A lysine near the C-terminal end of the target sits in a loop, offering an antibody both a charged side chain and a stretch of backbone for hydrogen bonding. The target is the polar-differentiation response regulator DivK from Chloroflexota, and the binder is an antibody Fv. All structures and outcomes here are model predictions, untested by experiment.

Target sequence: MMSDKPIILYVEDDELSRQVMQMLVVRGMGNPNLTIWSSSENFQERLSQLTQKPTVILLDIHVPPYNGFQRYEMLRKHPDSHFHSVPVIALTASVMNDEVAQLKSLGLDGVIAKPVSQKAFPQLLQRVINGEKVWHIR

Starting Fv: VH: EVQLVQSGAEVKKPGSSVKVSCKASGGTFSDFAFSWVRQAPGQGLEWMGGIIVISGTTNYAQKFQGRVTITADESTSTAYMELSSLRSEDTAVYYCARYYAYSFYLDSWGQGTLVTVSS VL: NFMLTQPHSVSESPGKTVTISCTRSSGDIESVNVYWYQQRPGSAPTTVIYRDNQRPSGVPDRFSGSIDSSSNSASLTISGLKTEDEADYYCQSNDGETRTIVFGGGTKLTVL

Predicted starting complex, target first:
Amino acid sequence: MMSDKPIILYVEDDELSRQVMQMLVVRGMGNPNLTIWSSSENFQERLSQLTQKPTVILLDIHVPPYNGFQRYEMLRKHPDSHFHSVPVIALTASVMNDEVAQLKSLGLDGVIAKPVSQKAFPQLLQRVINGEKVWHIR
Amino acid sequence: EVQLVQSGAEVKKPGSSVKVSCKASGGTFSDFAFSWVRQAPGQGLEWMGGIIVISGTTNYAQKFQGRVTITADESTSTAYMELSSLRSEDTAVYYCARYYAYSFYLDSWGQGTLVTVSS
Amino acid sequence: NFMLTQPHSVSESPGKTVTISCTRSSGDIESVNVYWYQQRPGSAPTTVIYRDNQRPSGVPDRFSGSIDSSSNSASLTISGLKTEDEADYYCQSNDGETRTIVFGGGTKLTVL
Repeated sequence: MMSDKPIILYVEDDELSRQVMQMLVVRGMGNPNLTIWSSSENFQERLSQLTQKPTVILLDIHVPPYNGFQRYEMLRKHPDSHFHSVPVIALTASVMNDEVAQLKSLGLDGVIAKPVSQKAFPQLLQRVINGEKVWHIR
Repeated sequence: EVQLVQSGAEVKKPGSSVKVSCKASGGTFSDFAFSWVRQAPGQGLEWMGGIIVISGTTNYAQKFQGRVTITADESTSTAYMELSSLRSEDTAVYYCARYYAYSFYLDSWGQGTLVTVSS
Repeated sequence: NFMLTQPHSVSESPGKTVTISCTRSSGDIESVNVYWYQQRPGSAPTTVIYRDNQRPSGVPDRFSGSIDSSSNSASLTISGLKTEDEADYYCQSNDGETRTIVFGGGTKLTVL
């Protein structure tokens, strides 16, 4: 039954990164439940229009017009309380100590450094699904 | 608005079983997981187990393994908890609580069902 | 398998600040989320803090949550204490490997 696989929303403006995630999740993990947005334009309205609510959200830190902190706030302020509880992982190419500390204080469920490891990512995702926070900086 | 409405209070004899229902409204039932949490008089909250609706996957606290059965019926949007081989120590208020399967946040609670086990 | 330990009771005067601790016996508390519930007599629990330090809508900002990794504990802090804050408070967390939910023993807050 395919209903046990997480429903993933990935927000990423870099085409190569989107292609890598598509291959990693769909082919590598056998999970067809992946939605990828190439921008954060109309972010709150688009969240309301989802027919399958995501069970994990992956946010690249810098996707115009909003950054990852702004998108996280938009999730927290969303009228649908689902988006208050869903696990959120930030993806970043840059791993600054104050940025990680800021993300922790905001209540994110983790950070994964880019480029995303094909070997490590399925295990990291499983840990998040199991209720763990993940701070995979390298 | 999410509402979890539980079945009424029950008085049971030692050695019998009780089955408590929890009818959910608001949202799509299959999106959720449901936990059962009990509270004996004057005591704290004790997690008994839970069920992920869409997969039917159950998980039970070790203390209750073998005595508790948790089920869900999608057609009636109702979760159930059955506790067998009742003892006087099982006298408690039994709560159902809802969460999204991967969040572990019990964001809605039923009103509670008092189960009294006495001879 | 782990335990969450809370003080049995705390008390403080209106207008003051109280802190309720929640210490995890094994595994890193920082690696999972902590939730805090308020329960008044005869009522089901309600949330005051989720995801360590987040407040649901309608919960006053005088409620705050924090994590102390060095003592492997979480804390609920209530400032500007009001008589209506008198209740039982429970912390809750989970075990990532077994997907089990664990509650602390509960803390009775008295406002004198």

Numbering runs sequentially along each chain. Antibody residues are marked VH or VL, and all others belong to DivK.

In the starting model, VL CDR1 and CDR2 gathered around that lysine, Lys133, while VH CDR3 rested against residues including His82, Ser85 and Ile129. Each round made one substitution in the parent sequence, meaning the best design so far.

In round 1, our model suggested that VL p.Glu30Gln did not appreciably affect recognition of DivK. The glutamate had formed a salt bridge with Lys104, whereas glutamine only grazed Lys104 and Lys133. The backbone hydrogen bond from VL Val32 to Lys133 also disappeared, so neither bond seemed essential. The parent sequence stayed.

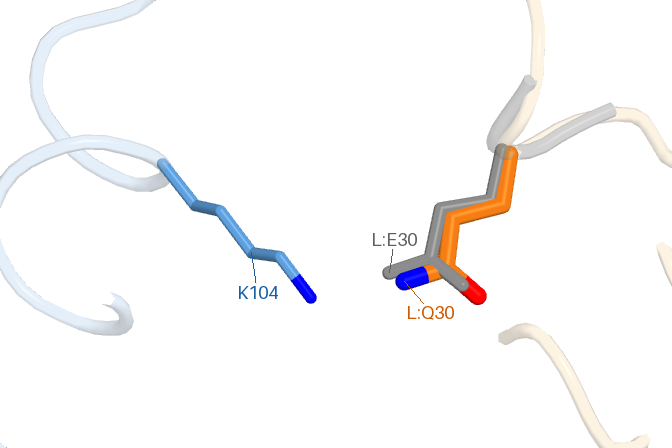
VL p.Glu30Gln beside Lys104, with the old side chain in gray, the new one in orange and the target in blue. These views use one predicted model apiece and draw its polar contacts as dashes; the description keeps to bonds found in a majority of the models.

Round 2 tried VL p.Val32Asp, which was predicted to make binding much weaker. Valine had bonded to Lys133 through its backbone, and the variant could not be placed reliably on DivK. A negative charge near Glu132 may have been unwelcome.

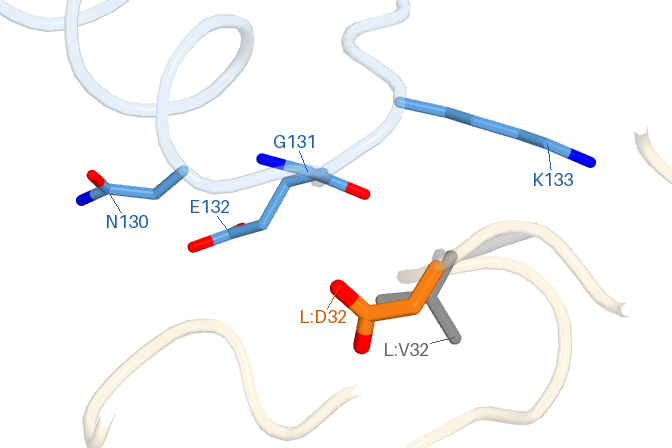
VL p.Val32Asp laid onto the earlier design's pose, near Asn130, Gly131, Glu132 and Lys133.

With VH p.Ser103Arg in round 3, predicted engagement faded sharply. Serine had nestled against Ser85, but arginine yielded no convincing binding mode, perhaps because there was too little room for its long side chain.

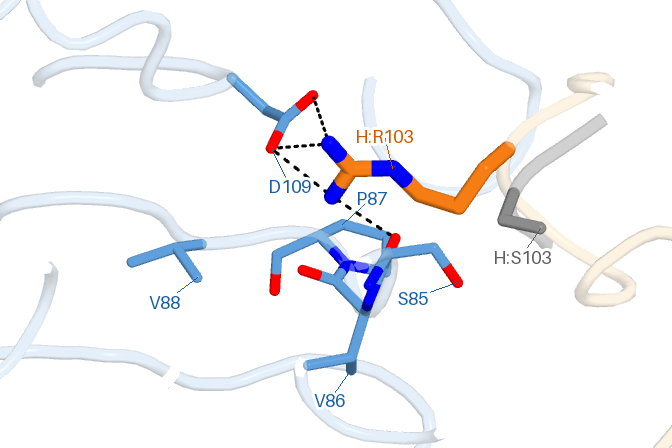
VH p.Ser103Arg with Ser85, Val86, Pro87, Val88 and Asp109.

Following VH p.Tyr102His in round 4, DivK was expected to be bound less well than by the parent sequence. Tyrosine had lain against Thr55 and Ile129, and the variant's placement was uncertain. A smaller, more polar ring probably covered that patch less effectively.

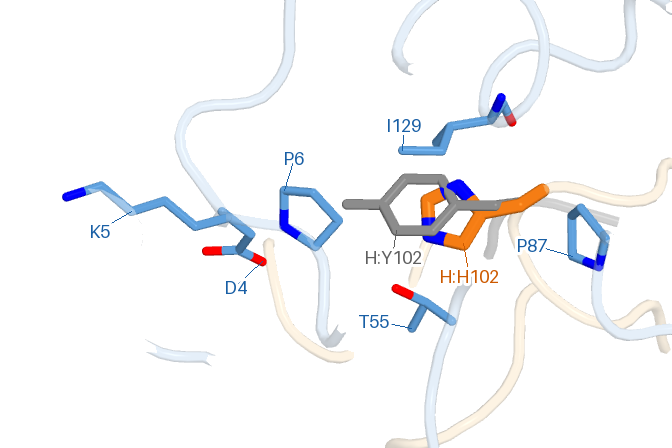
VH p.Tyr102His among Asp4, Pro6, Thr55, Pro87 and Ile129.

In round 5's VL p.Glu30Asp variant, computed binding was about as strong as in the parent sequence, which was retained. The shorter acid lost the Lys104 salt bridge and merely brushed Lys133. Elsewhere, Arg76 lost its hydrogen bond with VL Gln54 and lay near the similarly charged VL Arg51, while VL Arg99 settled against Asn130. Again, the salt bridge looked dispensable.

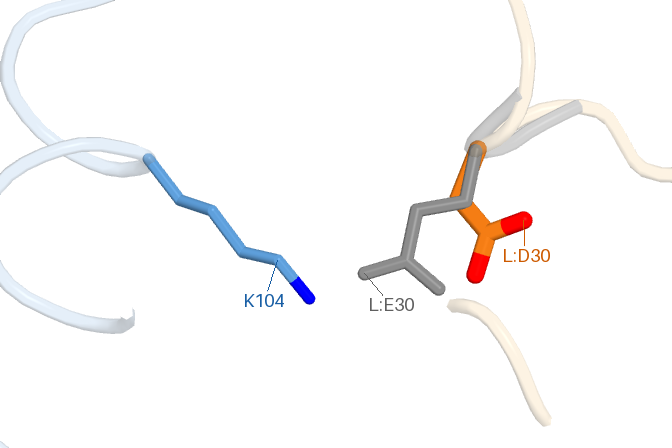
VL p.Glu30Asp beside Lys104.

In round 6, our model suggested that VL p.Gln54Arg greatly enhanced recognition. Glutamine had hydrogen-bonded to Arg76 and the Leu106 backbone. Arginine kept the backbone bond, added a hydrogen bond to Tyr72, and lay against both Tyr72 and Arg76. Neighbouring positive charges might seem costly, but the flat ends of arginines can stack together.

The wider interface shifted too. VH Ile54 met Ile7, and Asp4 gained a hydrogen bond with VH Thr57 and a salt bridge with VL Arg99. Meanwhile, VL Glu30 released Lys104 and VL Asn53 lost its bond to the Ser105 backbone. The benefit may therefore have extended beyond the arginine's own contacts. This variant became the parent sequence.

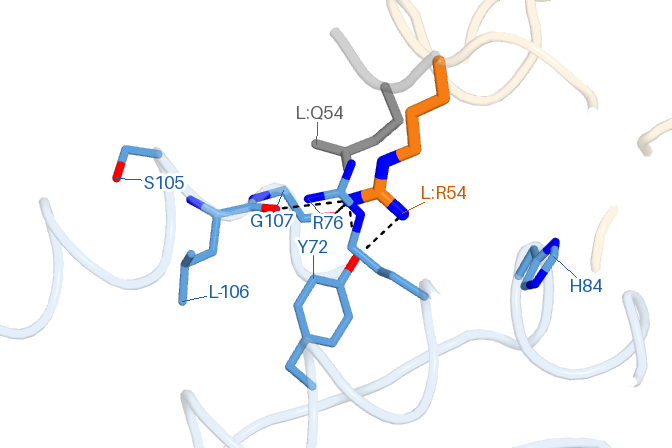
VL p.Gln54Arg with Tyr72, Arg76, His84 and Leu106.

Round 7 introduced VL p.Gly96Leu, which on this prediction would make binding far weaker. The glycine backbone had hydrogen-bonded to Asn130, and no dependable complex emerged with leucine. This part of CDR3 may need glycine's small size or flexibility to approach the target.

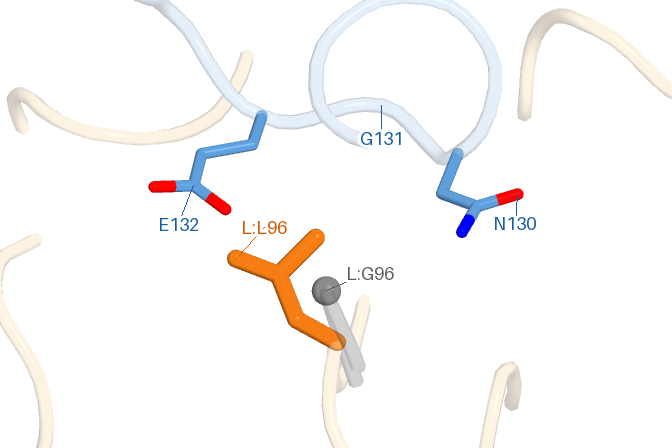
VL p.Gly96Leu near Asn130, Gly131 and Glu132.

With VL p.Ser31Asn in round 8, modelled engagement intensified. Serine and asparagine made the same backbone-to-backbone hydrogen bond with Lys133, so the contacts did not explain the gain. The substitution joined VL Arg54 in the parent sequence.

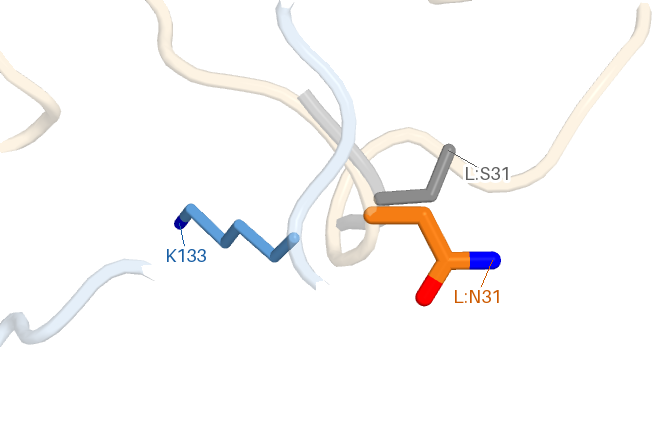
VL p.Ser31Asn beside Lys133.

After VH p.Tyr100Asn in round 9, DivK was expected to be bound far less well. The tyrosine had leaned on His82, and the model found no trustworthy arrangement without it. A short amide presumably could not replace the broad face of a ring.

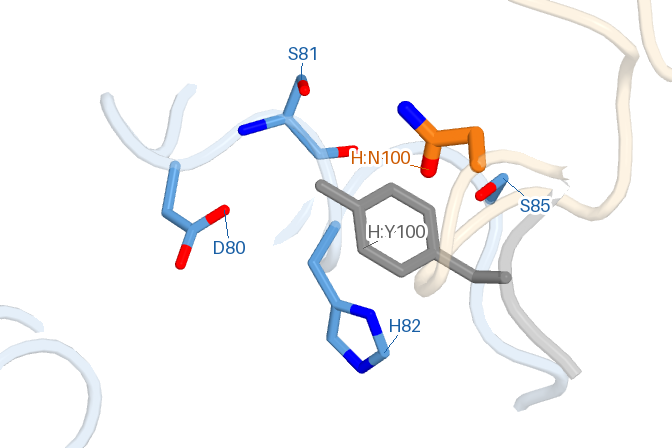
VH p.Tyr100Asn laid onto the earlier design's pose, near Asp80, Ser81, His82 and Ser85.

Round 10 applied VH p.Ser103Arg to the updated parent sequence, and computed binding was much weaker. Where serine had touched Ser85, arginine held no consistent contact with DivK. The intervening VL changes had apparently made it no easier to accommodate.

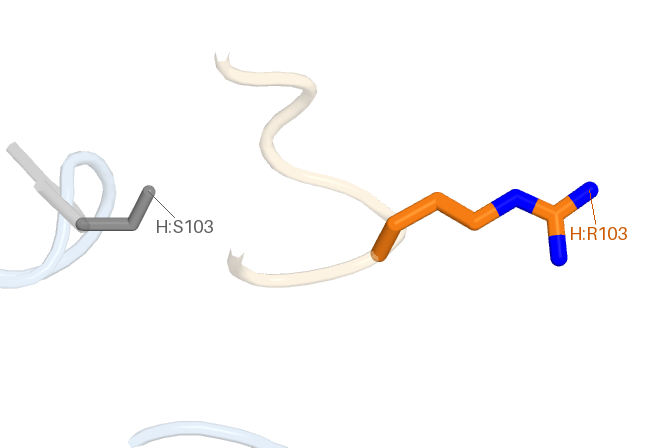
VH p.Ser103Arg, with the old binder laid onto the new pose.

In round 11, our model suggested that VH p.Tyr102Lys severely hindered recognition. Tyrosine by then covered Pro6 as well as Thr55 and Ile129, whereas the lysine variant had no well-defined fit. A flexible, charged chain seemed a poor match for this largely nonpolar patch.

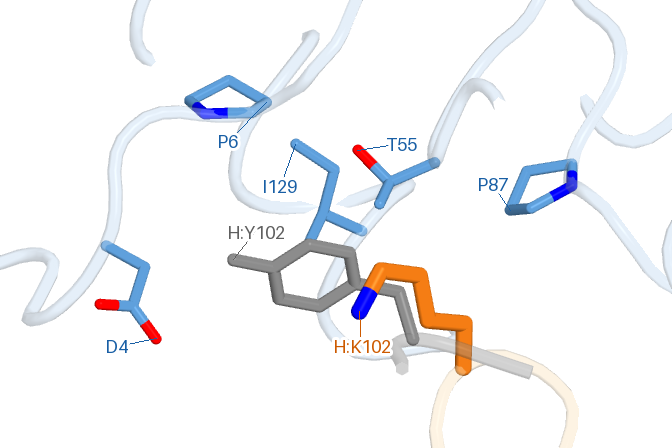
VH p.Tyr102Lys among Asp4, Pro6, Thr55, Pro87 and Ile129.

Round 12 brought VH p.Ser103Leu, predicted to make binding much weaker. Leucine extended serine's contact with Ser85 to Val86 and Pro87, and VH Tyr100 also reached Ser85. However, VL Arg51 traded its hydrogen bond to the Ser85 backbone for one to the His84 backbone. The added bulk may have disturbed the surrounding fit, a reminder that touching more of a target need not help.

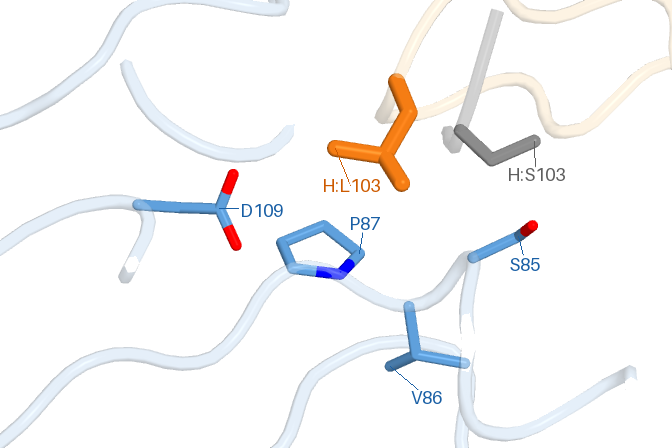
VH p.Ser103Leu with Ser85, Val86, Pro87 and Asp109.

With VH p.Phe104Val in round 13, predicted engagement fell steeply. Phenylalanine had rested across Asn130 and Gly131, and the variant could not be positioned with confidence. Glycine leaves the backbone open to a flat ring, and valine was probably too short to cover it.

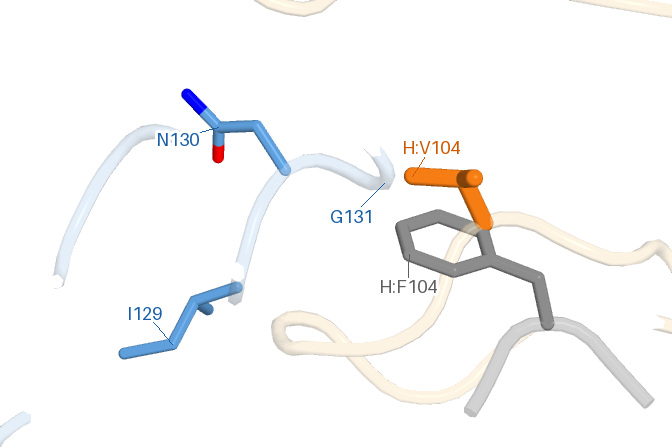
VH p.Phe104Val near Ile129, Asn130 and Gly131.

Following VL p.Val32Phe in round 14, DivK was expected to be bound better than by the parent sequence. Valine's backbone hydrogen bond to Lys133 gave way to phenylalanine lying against Gly131 and Glu132. A broad, uncharged ring plausibly suited this loop in a way that aspartate had not. The substitution was carried forward.

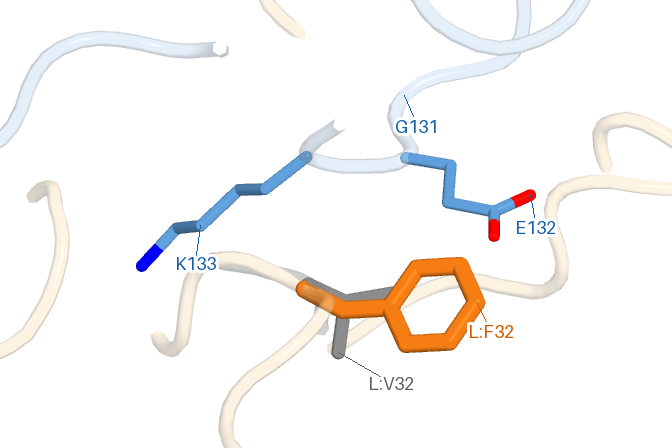
VL p.Val32Phe with Gly131, Glu132 and Lys133.

In round 15's VL p.Arg54Glu variant, computed binding was far weaker than in the parent sequence. Arginine had lain against Arg76 and hydrogen-bonded to Tyr72 and the backbones of His84 and Leu106. Glutamate only skimmed Leu106 and Gly107. VL Tyr50 also left His84, VL Arg51 approached the positive Arg76, and VH Tyr100 met Ser85. Although an acid looks attractive near Arg76, reach and hydrogen-bond donation apparently mattered more.

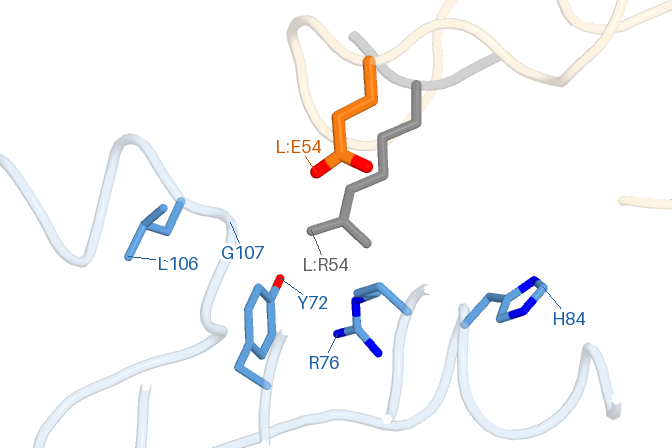
VL p.Arg54Glu with Tyr72, Arg76, His84, Leu106 and Gly107.

Round 16 revisited VH p.Tyr102Lys, and our model suggested that it strongly hindered recognition. Tyrosine now touched and hydrogen-bonded to Asp4 while still covering Pro6, Thr55 and Ile129. Lysine could in principle pair with Asp4, yet no credible complex resulted.

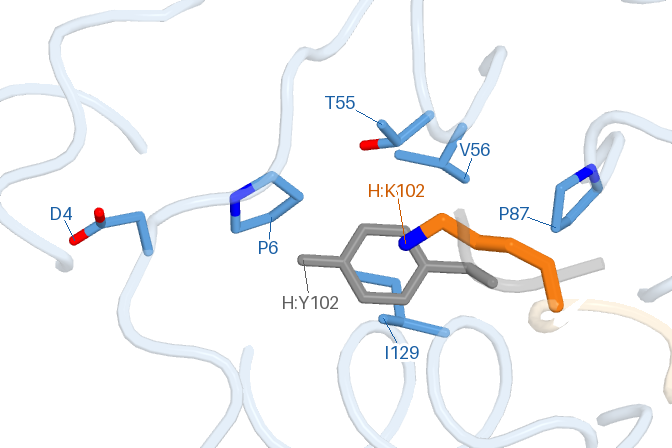
VH p.Tyr102Lys among Asp4, Pro6, Thr55, Val56 and Ile129.

Round 17 tried VH p.Tyr102Asn, which on this prediction would make binding far weaker. With the ring gone from Asp4, Pro6, Thr55 and Ile129, the antibody's placement was again unresolved. Asparagine can also hydrogen-bond, so the aromatic surface was probably the greater loss.

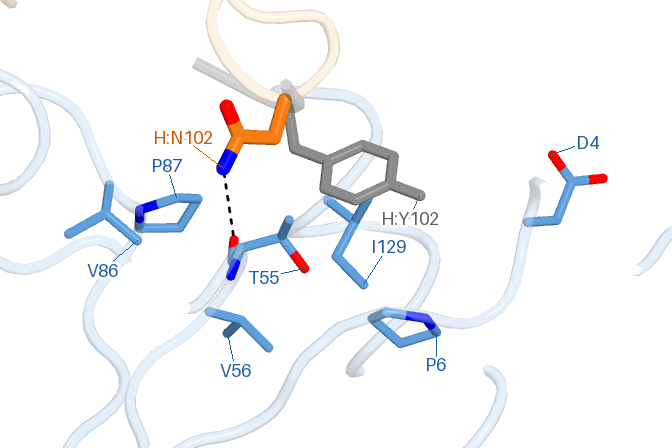
VH p.Tyr102Asn among Asp4, Pro6, Thr55, Pro87 and Ile129.

The best design combined VL p.Ser31Asn, VL p.Val32Phe and VL p.Gln54Arg with an unchanged VH. It had a confidently modelled interface and was predicted to bind far better than the starting Fv.

Final Fv: VH: EVQLVQSGAEVKKPGSSVKVSCKASGGTFSDFAFSWVRQAPGQGLEWMGGIIVISGTTNYAQKFQGRVTITADESTSTAYMELSSLRSEDTAVYYCARYYAYSFYLDSWGQGTLVTVSS VL: NFMLTQPHSVSESPGKTVTISCTRSSGDIENFNVYWYQQRPGSAPTTVIYRDNRRPSGVPDRFSGSIDSSSNSASLTISGLKTEDEADYYCQSNDGETRTIVFGGGTKLTVL

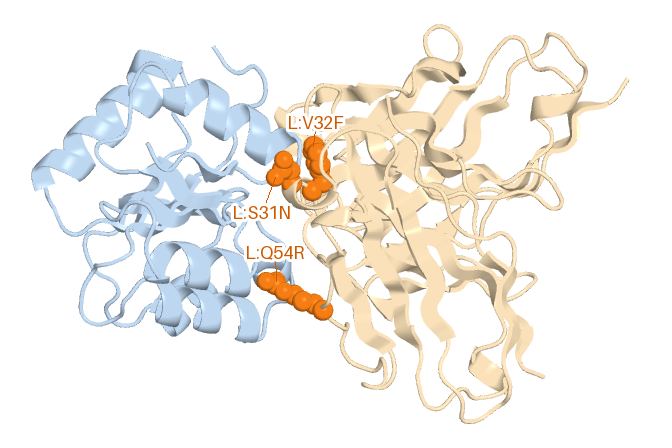
The whole final complex, with DivK in pale blue, the Fv in pale orange and the side chains that differ from the start as orange spheres.

For this face of DivK, the predictions favored an aromatic VH CDR3: VH Tyr100 against His82, VH Tyr102 over Pro6, Thr55 and Ile129, and VH Phe104 across Asn130 and Gly131. Every replacement tried for those rings fared worse, with histidine, itself aromatic, costing least. Small residues were preferred at VH Ser103 and VL Gly96.

In VL, the predictions favored a long hydrogen-bond donor, arginine, at position 54 to reach Tyr72 and nearby target backbone. They also preferred phenylalanine at VL position 32 and, for unclear reasons, asparagine at VL position 31, while VL position 30 tolerated both glutamine and aspartate. Salt bridges from VL Arg51 to Asp109 and from VL Asp52 to Lys133 appeared in the starting and final models, though neither position was varied. On these predictions, the things to avoid were acids at VL positions 32 and 54, bulk at the two small residues, and the loss of the VH CDR3 rings that met the target.